Tuning a nanobody against 6-carboxy-5,6,7,8-tetrahydropterin synthase

A proline sits in a loop of the bacterial enzyme 6-carboxy-5,6,7,8-tetrahydropterin synthase, our target, and three side chains of the starting nanobody gather around its ring. None of these binders has been made or tested; their structures and binding effects are all predictions.

The target sequence is: MPRTATIDLFKESMKFSAGHFTIFSATERENLHGHNFTLRVRITGVVDDNGMLFDYRATKRRLIALCAAWNETLLLPERSPHLRLDTSDPAEVRARFGDELLRFLPRDVTLLPVVNVTLEELSRLIGERLAVDPEVGGDPTILAMVVEVASGPGQRIAWRWSRAGEGP

The starting binder, numbered sequentially rather than by an antibody scheme, is: QVQLQESGGGLVQAGGSLRLSCAASGSTPGIISMGWYRQAPGKLRELVAAINTKGKTYYADSVKGRFTISRDNAKNTVYLQMNSLKAEDTAVYYCNALYREDDGVKNYWGQGTQVTVSS

Backbone model:
Amino acid sequence: MPRTATIDLFKESMKFSAGHFTIFSATERENLHGHNFTLRVRITGVVDDNGMLFDYRATKRRLIALCAAWNETLLLPERSPHLRLDTSDPAEVRARFGDELLRFLPRDVTLLPVVNVTLEELSRLIGERLAVDPEVGGDPTILAMVVEVASGPGQRIAWRWSRAGEGP
Amino acid sequence: QVQLQESGGGLVQAGGSLRLSCAASGSTPGIISMGWYRQAPGKLRELVAAINTKGKTYYADSVKGRFTISRDNAKNTVYLQMNSLKAEDTAVYYCNALYREDDGVKNYWGQGTQVTVSS
């Protein structure tokens, strides 16, 4: 078996303060509230003949940039069957939940391609973006990764990926 | 959707050579890497060799120097040239493609081809 190592990426800047609400059904959702989310990414890969893992500096910068882009925004789910989003007016994002209408300035909102803004969906979304990245999931020397998103010290969700290594 | 068609397996004497081929068809522009895995009876499936669209390769230590993976981008085909074959190379070899979808990755697999190395 090849020699492997794991890089653990969890810098102070891998965090975002964001608003959200979980949607439970067509008639029930949380009130809008916020969390200080943190991101931790562990990547396992092959150590090369020069004793080096892949060049994770670019990956680290991309994760920091992702967190910066989500920071200080309201995260809204584009794929919820219970939240109808209307962005036809460039001055406003409108979100309708049942009879309720929420209106926001576009600069205050980040729309995510998720069914719900939950730790499960955030960790999956970040993880899948890494898995399609030519420098991460597309790097054949990267064998596995774990993406953790936490909304505070009490809970975190881990999304796990391995390069198709589980047997039949 | 992607389909993978493998060929080239079979029975070969120790020290001999085989060339495996895997042709991808369907929605192939979404493929970001292709590779070969193998599984011997009673063992876990292991990655043997892989190549991405930038030409970066991986080889398992057990095959380094004996196996060469290559890719013909025009034909969406990956090859595994297996030289100096040993009894321990006996396994079912599976082609794999890692495919980019709108919201994630998907693995596609061939049906597997048996490679048997006899003494």

That proline is target Pro140, met by Asn52, Lys56 and Tyr58 of the binder's CDR2 loop. Binder Ile32 in CDR1 and Arg100 and Val105 in CDR3 lean on Val132 in a target helix, while the framework meets the target's tail around Ala164.

The first candidate combines Leu98Ile, Arg100Glu and Asn107Asp, and its predicted affinity comes out behind the start. Among these CDR3 residues, Arg100 rests on target Val132 and the others only graze the target. The added negative charge may suit this acidic region poorly, but no reliable pose emerges, and no single mutation can be blamed.

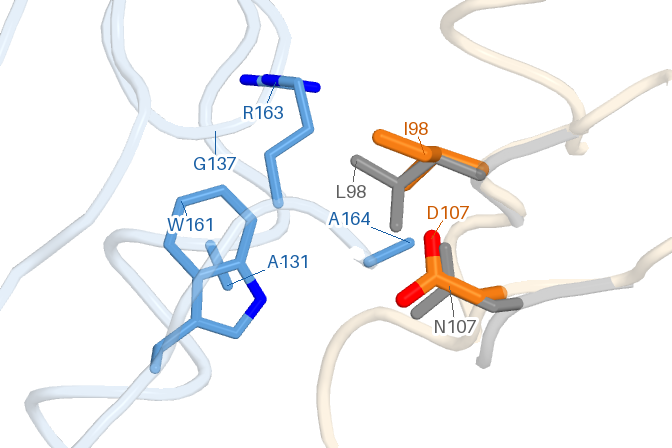
Leu98Ile and Asn107Asp are overlaid on the earlier pose near target Ala131 and Ala164, with old side chains gray, new ones orange and target residues blue. The close-ups each come from a single predicted structure, whose polar contacts are dashed; the description keeps to bonds found in a majority of the models.

What Ile32Tyr, Ala50Leu and Asn107Ile do to predicted binding is weaken it greatly. Originally, Ile32 lies against target Val132, while Ala50 and Asn107 brush target Pro140 and Ala164 respectively. Crowding is plausible, though the new complex is too uncertain to show it.

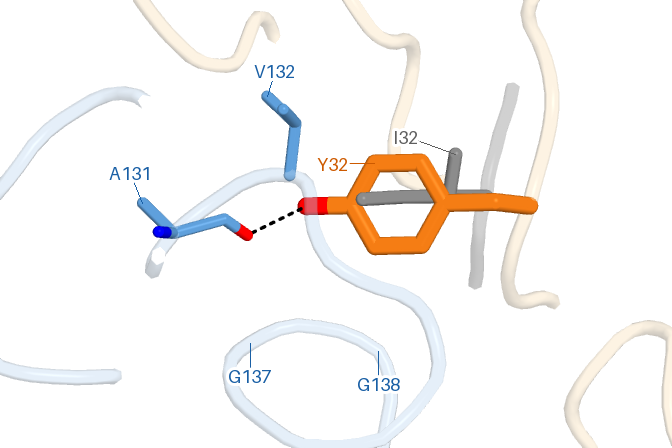
Ile32Tyr is shown beside target Ala131, Val132, Gly137 and Gly138.

With Val105Tyr, predicted binding goes up. Valine reaches only target Ala131 and Val132. Tyrosine keeps both and adds target Glu128 on the helix and Trp159 and Trp161 on a strand, so its ring appears to bridge the two surfaces. This becomes the working design.

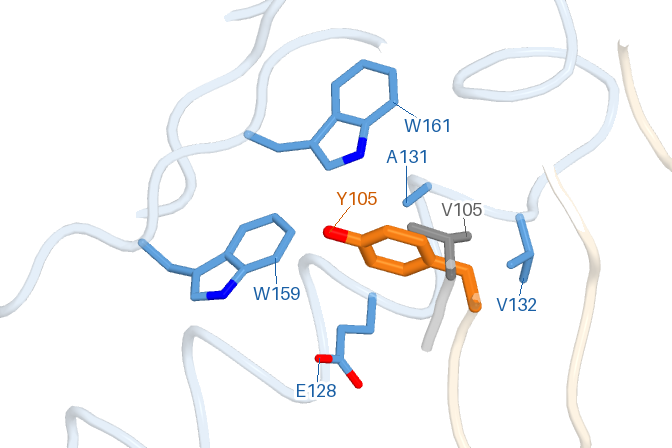
Val105Tyr is shown among target Glu128, Ala131, Val132, Trp159 and Trp161.

Asn107Thr probably makes a worse binder, by prediction. Neither side chain holds a steady target contact from this CDR3 position, so the contacts leave the loss unexplained.

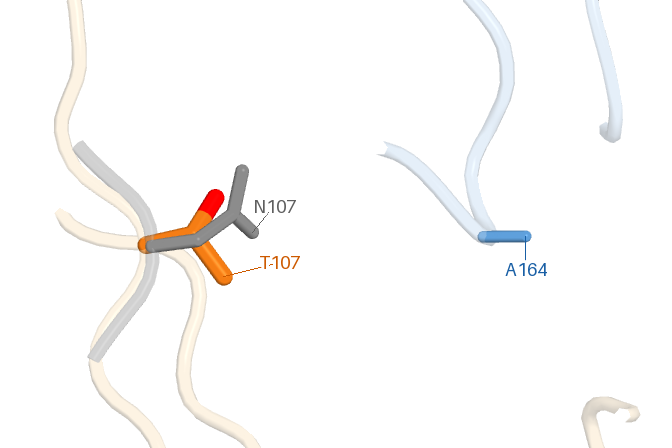
Asn107Thr is shown near target Ala164.

Put simply, Leu98Asn is expected to make the binder stick far less tightly. Leucine skims target Ala131, Gly137 and Arg163. Asparagine hydrogen-bonds to that arginine, but binder Tyr105 loses its packing against target Glu128. The new bond may not repay the cost of taking a polar group out of water.

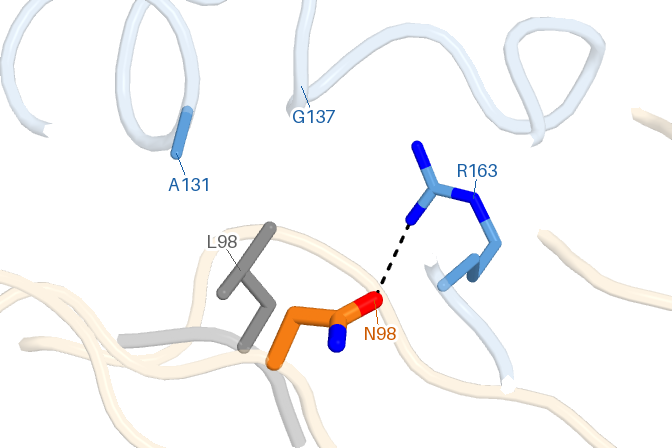
Leu98Asn is shown with target Ala131, Gly137 and Arg163.

The binder is next changed by Arg100Tyr, and severe impairment of predicted binding follows. Arginine lies against target Val132, whereas the tyrosine candidate cannot be placed with confidence. A rigid ring may fit here less readily than a flexible chain.

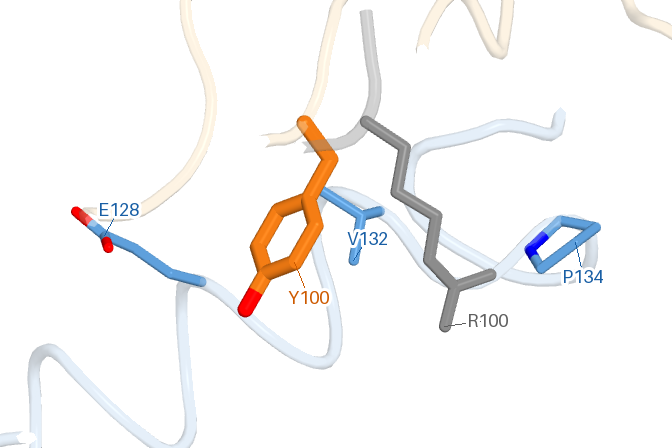
Arg100Tyr is shown beside target Glu128, Val132 and Pro134.

The computed affinity of the candidate with Ile32Leu, Ser33Leu and Arg100Lys, set against the working design, comes out ahead. Binder positions 32 and 100 keep their contact with target Val132. Where serine hardly reaches target Arg163, Leu33 settles against target Gly138 and Pro140, and binder Tyr105 gains a hydrogen bond to target Trp161. Extra nonpolar contact may help, but the mutations cannot be credited separately. All three are carried forward.

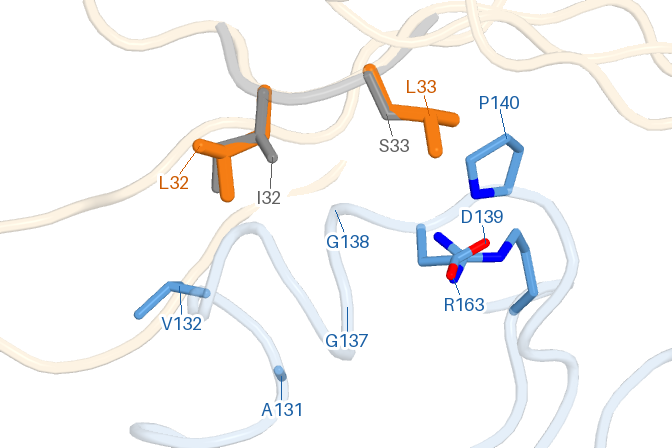
Ser33Leu and Ile32Leu are shown with target Val132, Gly138, Pro140 and Arg163.

What Asn52Tyr does to modelled binding is weaken it sharply. The asparagine hydrogen-bonds to the backbone of target Gly138 and touches target Pro140. A bulky ring probably cannot copy that close fit, although there is no dependable pose to confirm it.

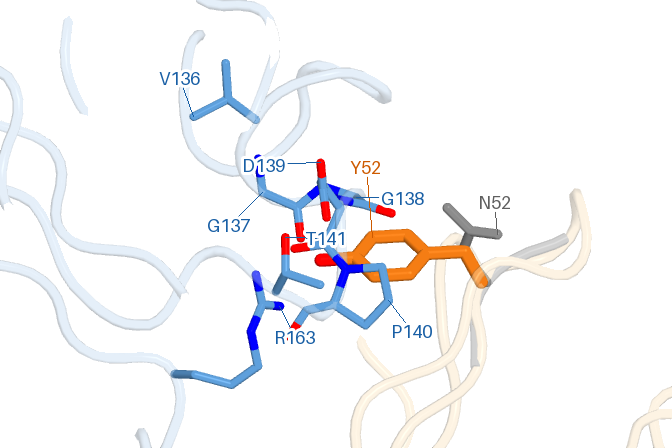
Asn52Tyr is overlaid on the earlier pose near target Gly138, Asp139 and Pro140.

With Tyr59Asp, Leu98Asp and Tyr105Phe, predicted binding goes far down. Binder Tyr59 has no lasting target contact, Asp98 would put a charge near target Ala131, and Phe105 lacks the hydroxyl that presumably bonds to target Trp161. Without a trustworthy structure, these effects cannot be untangled.

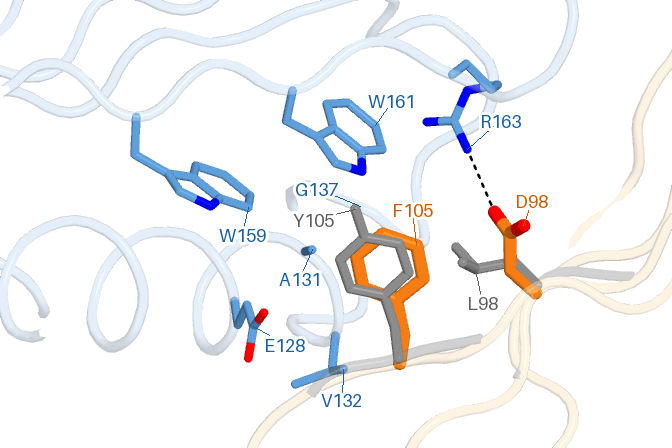
Tyr105Phe and Leu98Asp are shown with target Ala131, Trp159, Trp161 and Arg163.

Ala50Pro, Asn52Asp and Tyr105Trp together are predicted to make a much worse binder. They alter residues facing both target Pro140 and target Trp161, and the new contacts are uncertain. Proline could strain the backbone, aspartate could repel target Asp139, or tryptophan could be too large.

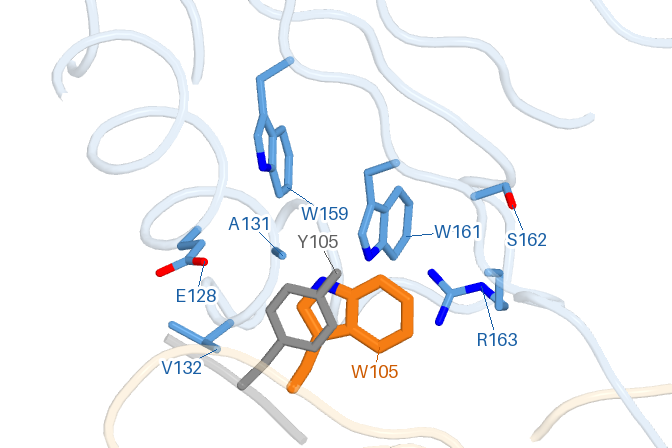
Tyr105Trp is shown among target Glu128, Val132, Trp159 and Trp161.

Put simply, Ala50Glu is expected to make the binder hold much less tightly. Alanine only just reaches target Pro140, and glutamate yields no credible pose. A longer, acidic side chain may lack room there and be unwelcome near target Asp139.

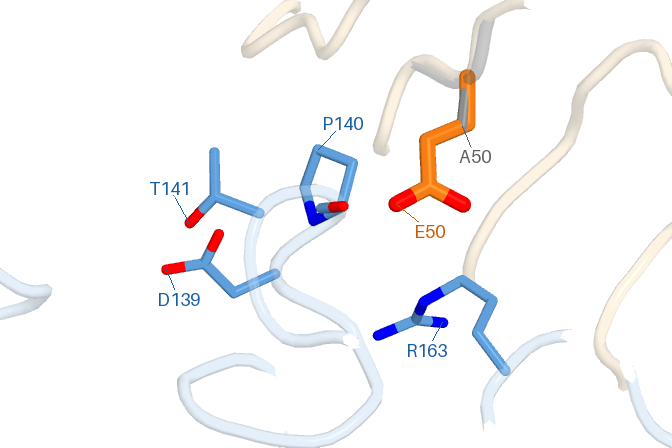
Ala50Glu is overlaid on the earlier pose near target Asp139, Pro140, Thr141 and Arg163.

The binder is changed by Leu33Val, and enhancement of predicted binding follows. Valine keeps contact with target Gly138 but gives up target Pro140. Binder Asn107 and Trp109 now rest on target Ala164, while binder Tyr105 loses its hydrogen bond to target Trp161. The smaller nonpolar side chain may let the binder settle closer to the tail. This becomes the working design.

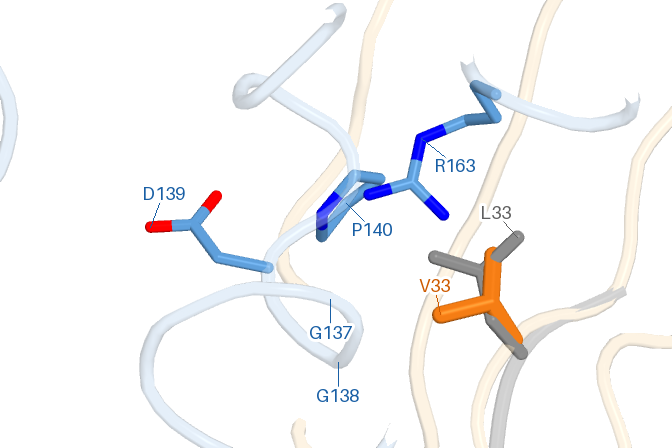
Leu33Val is shown beside target Gly137, Gly138, Pro140 and Arg163.

The predicted affinity of the candidate with Ala50His, Asn52Gln and Tyr58Arg comes out far behind. All three original residues face target Pro140, and Tyr58 also spreads across target Pro2, Val46, Thr141 and Leu143. Arginine may suit that largely nonpolar patch poorly, but the pose is unresolved and the blame cannot be divided.

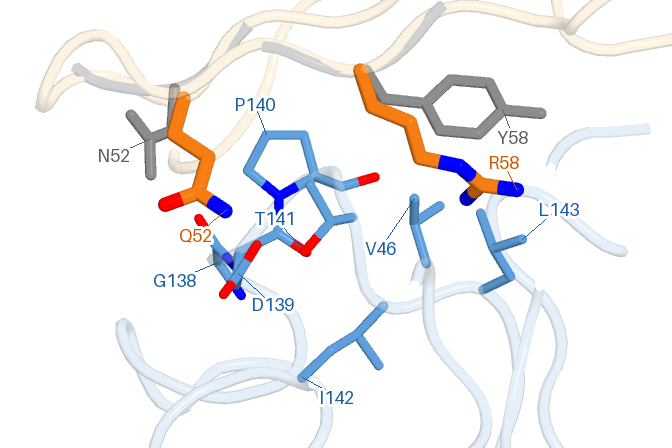
Tyr58Arg and Asn52Gln are overlaid on the earlier pose near target Val46, Gly138, Pro140 and Leu143.

With Gly104Arg, predicted binding stays about where it is. This CDR3 glycine grazes target Glu128 and Val132. Arginine forms a salt bridge with that glutamate but also approaches the positive target residues Arg79 and Arg124. Binder Asp103 loses both its packing on target Arg79 and its unfavorable closeness to target Glu128. Gains and costs seem to cancel, and the glycine stays.

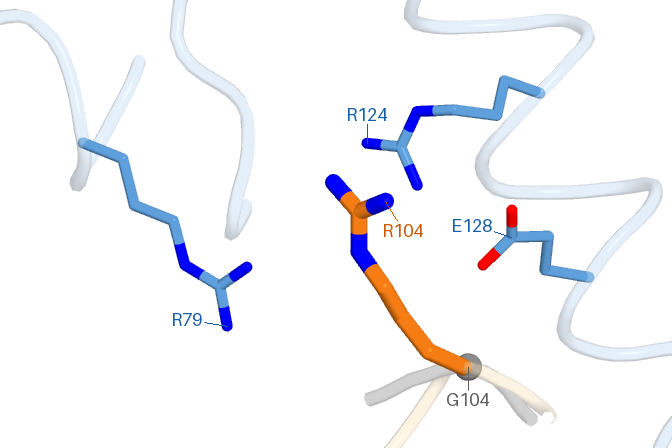
Gly104Arg is shown with target Arg79, Arg124 and Glu128.

Tyr105Leu probably makes a worse binder, as modelled. Leucine still covers target Glu128, Ala131 and Val132 but misses target Trp159 and Trp161, and binder Asn107 slips off target Ala164. Like valine, it seems too short to span helix and strand.

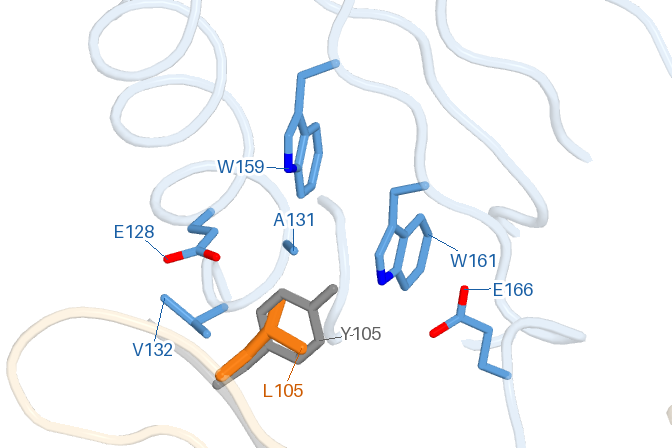
Tyr105Leu is shown among target Glu128, Ala131, Val132, Trp159 and Trp161.

The best design overall carries Ile32Leu, Ser33Val, Arg100Lys and Val105Tyr. It is predicted to bind far better than the start, with a confidently modelled interface. Its sequence is: QVQLQESGGGLVQAGGSLRLSCAASGSTPGILVMGWYRQAPGKLRELVAAINTKGKTYYADSVKGRFTISRDNAKNTVYLQMNSLKAEDTAVYYCNALYKEDDGYKNYWGQGTQVTVSS

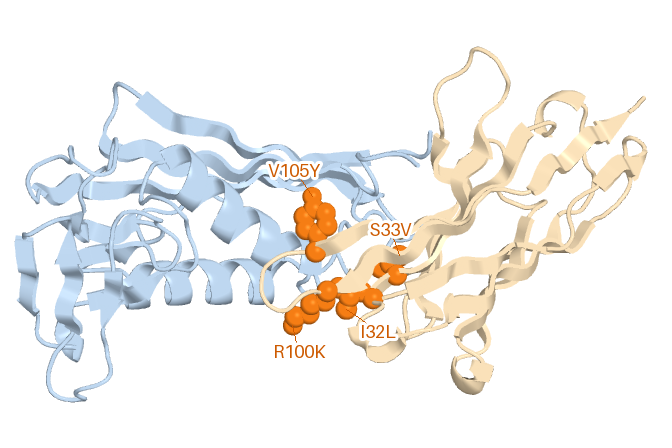
The whole final complex shows the target in pale blue and the binder in pale orange, with side chains that differ from the start as orange spheres.

Along the target helix, the predictions favor tyrosine at binder position 105, reaching across to target Trp159 and Trp161. They favor keeping leucine at binder position 98, and meeting target Val132 with an aliphatic residue at 32 and a flexible, positive one at 100.

Around target Pro140, they favor the binder's compact Val33, small Ala50 and backbone-bonding Asn52. Binder Tyr58 supplies broad packing, Lys56 and Asp103 form salt bridges to target Asp139 and Arg79, and framework Tyr37, Arg45 and Trp109 hydrogen-bond to the tail's backbone, although none of these six is tested alone.

The predictions argue against bulk or negative charge at binder positions 50 and 52, polar residues at 98 and tyrosine at 100. They favor well-fitted packing, and an added hydrogen bond or salt bridge is not enough by itself to improve computed binding.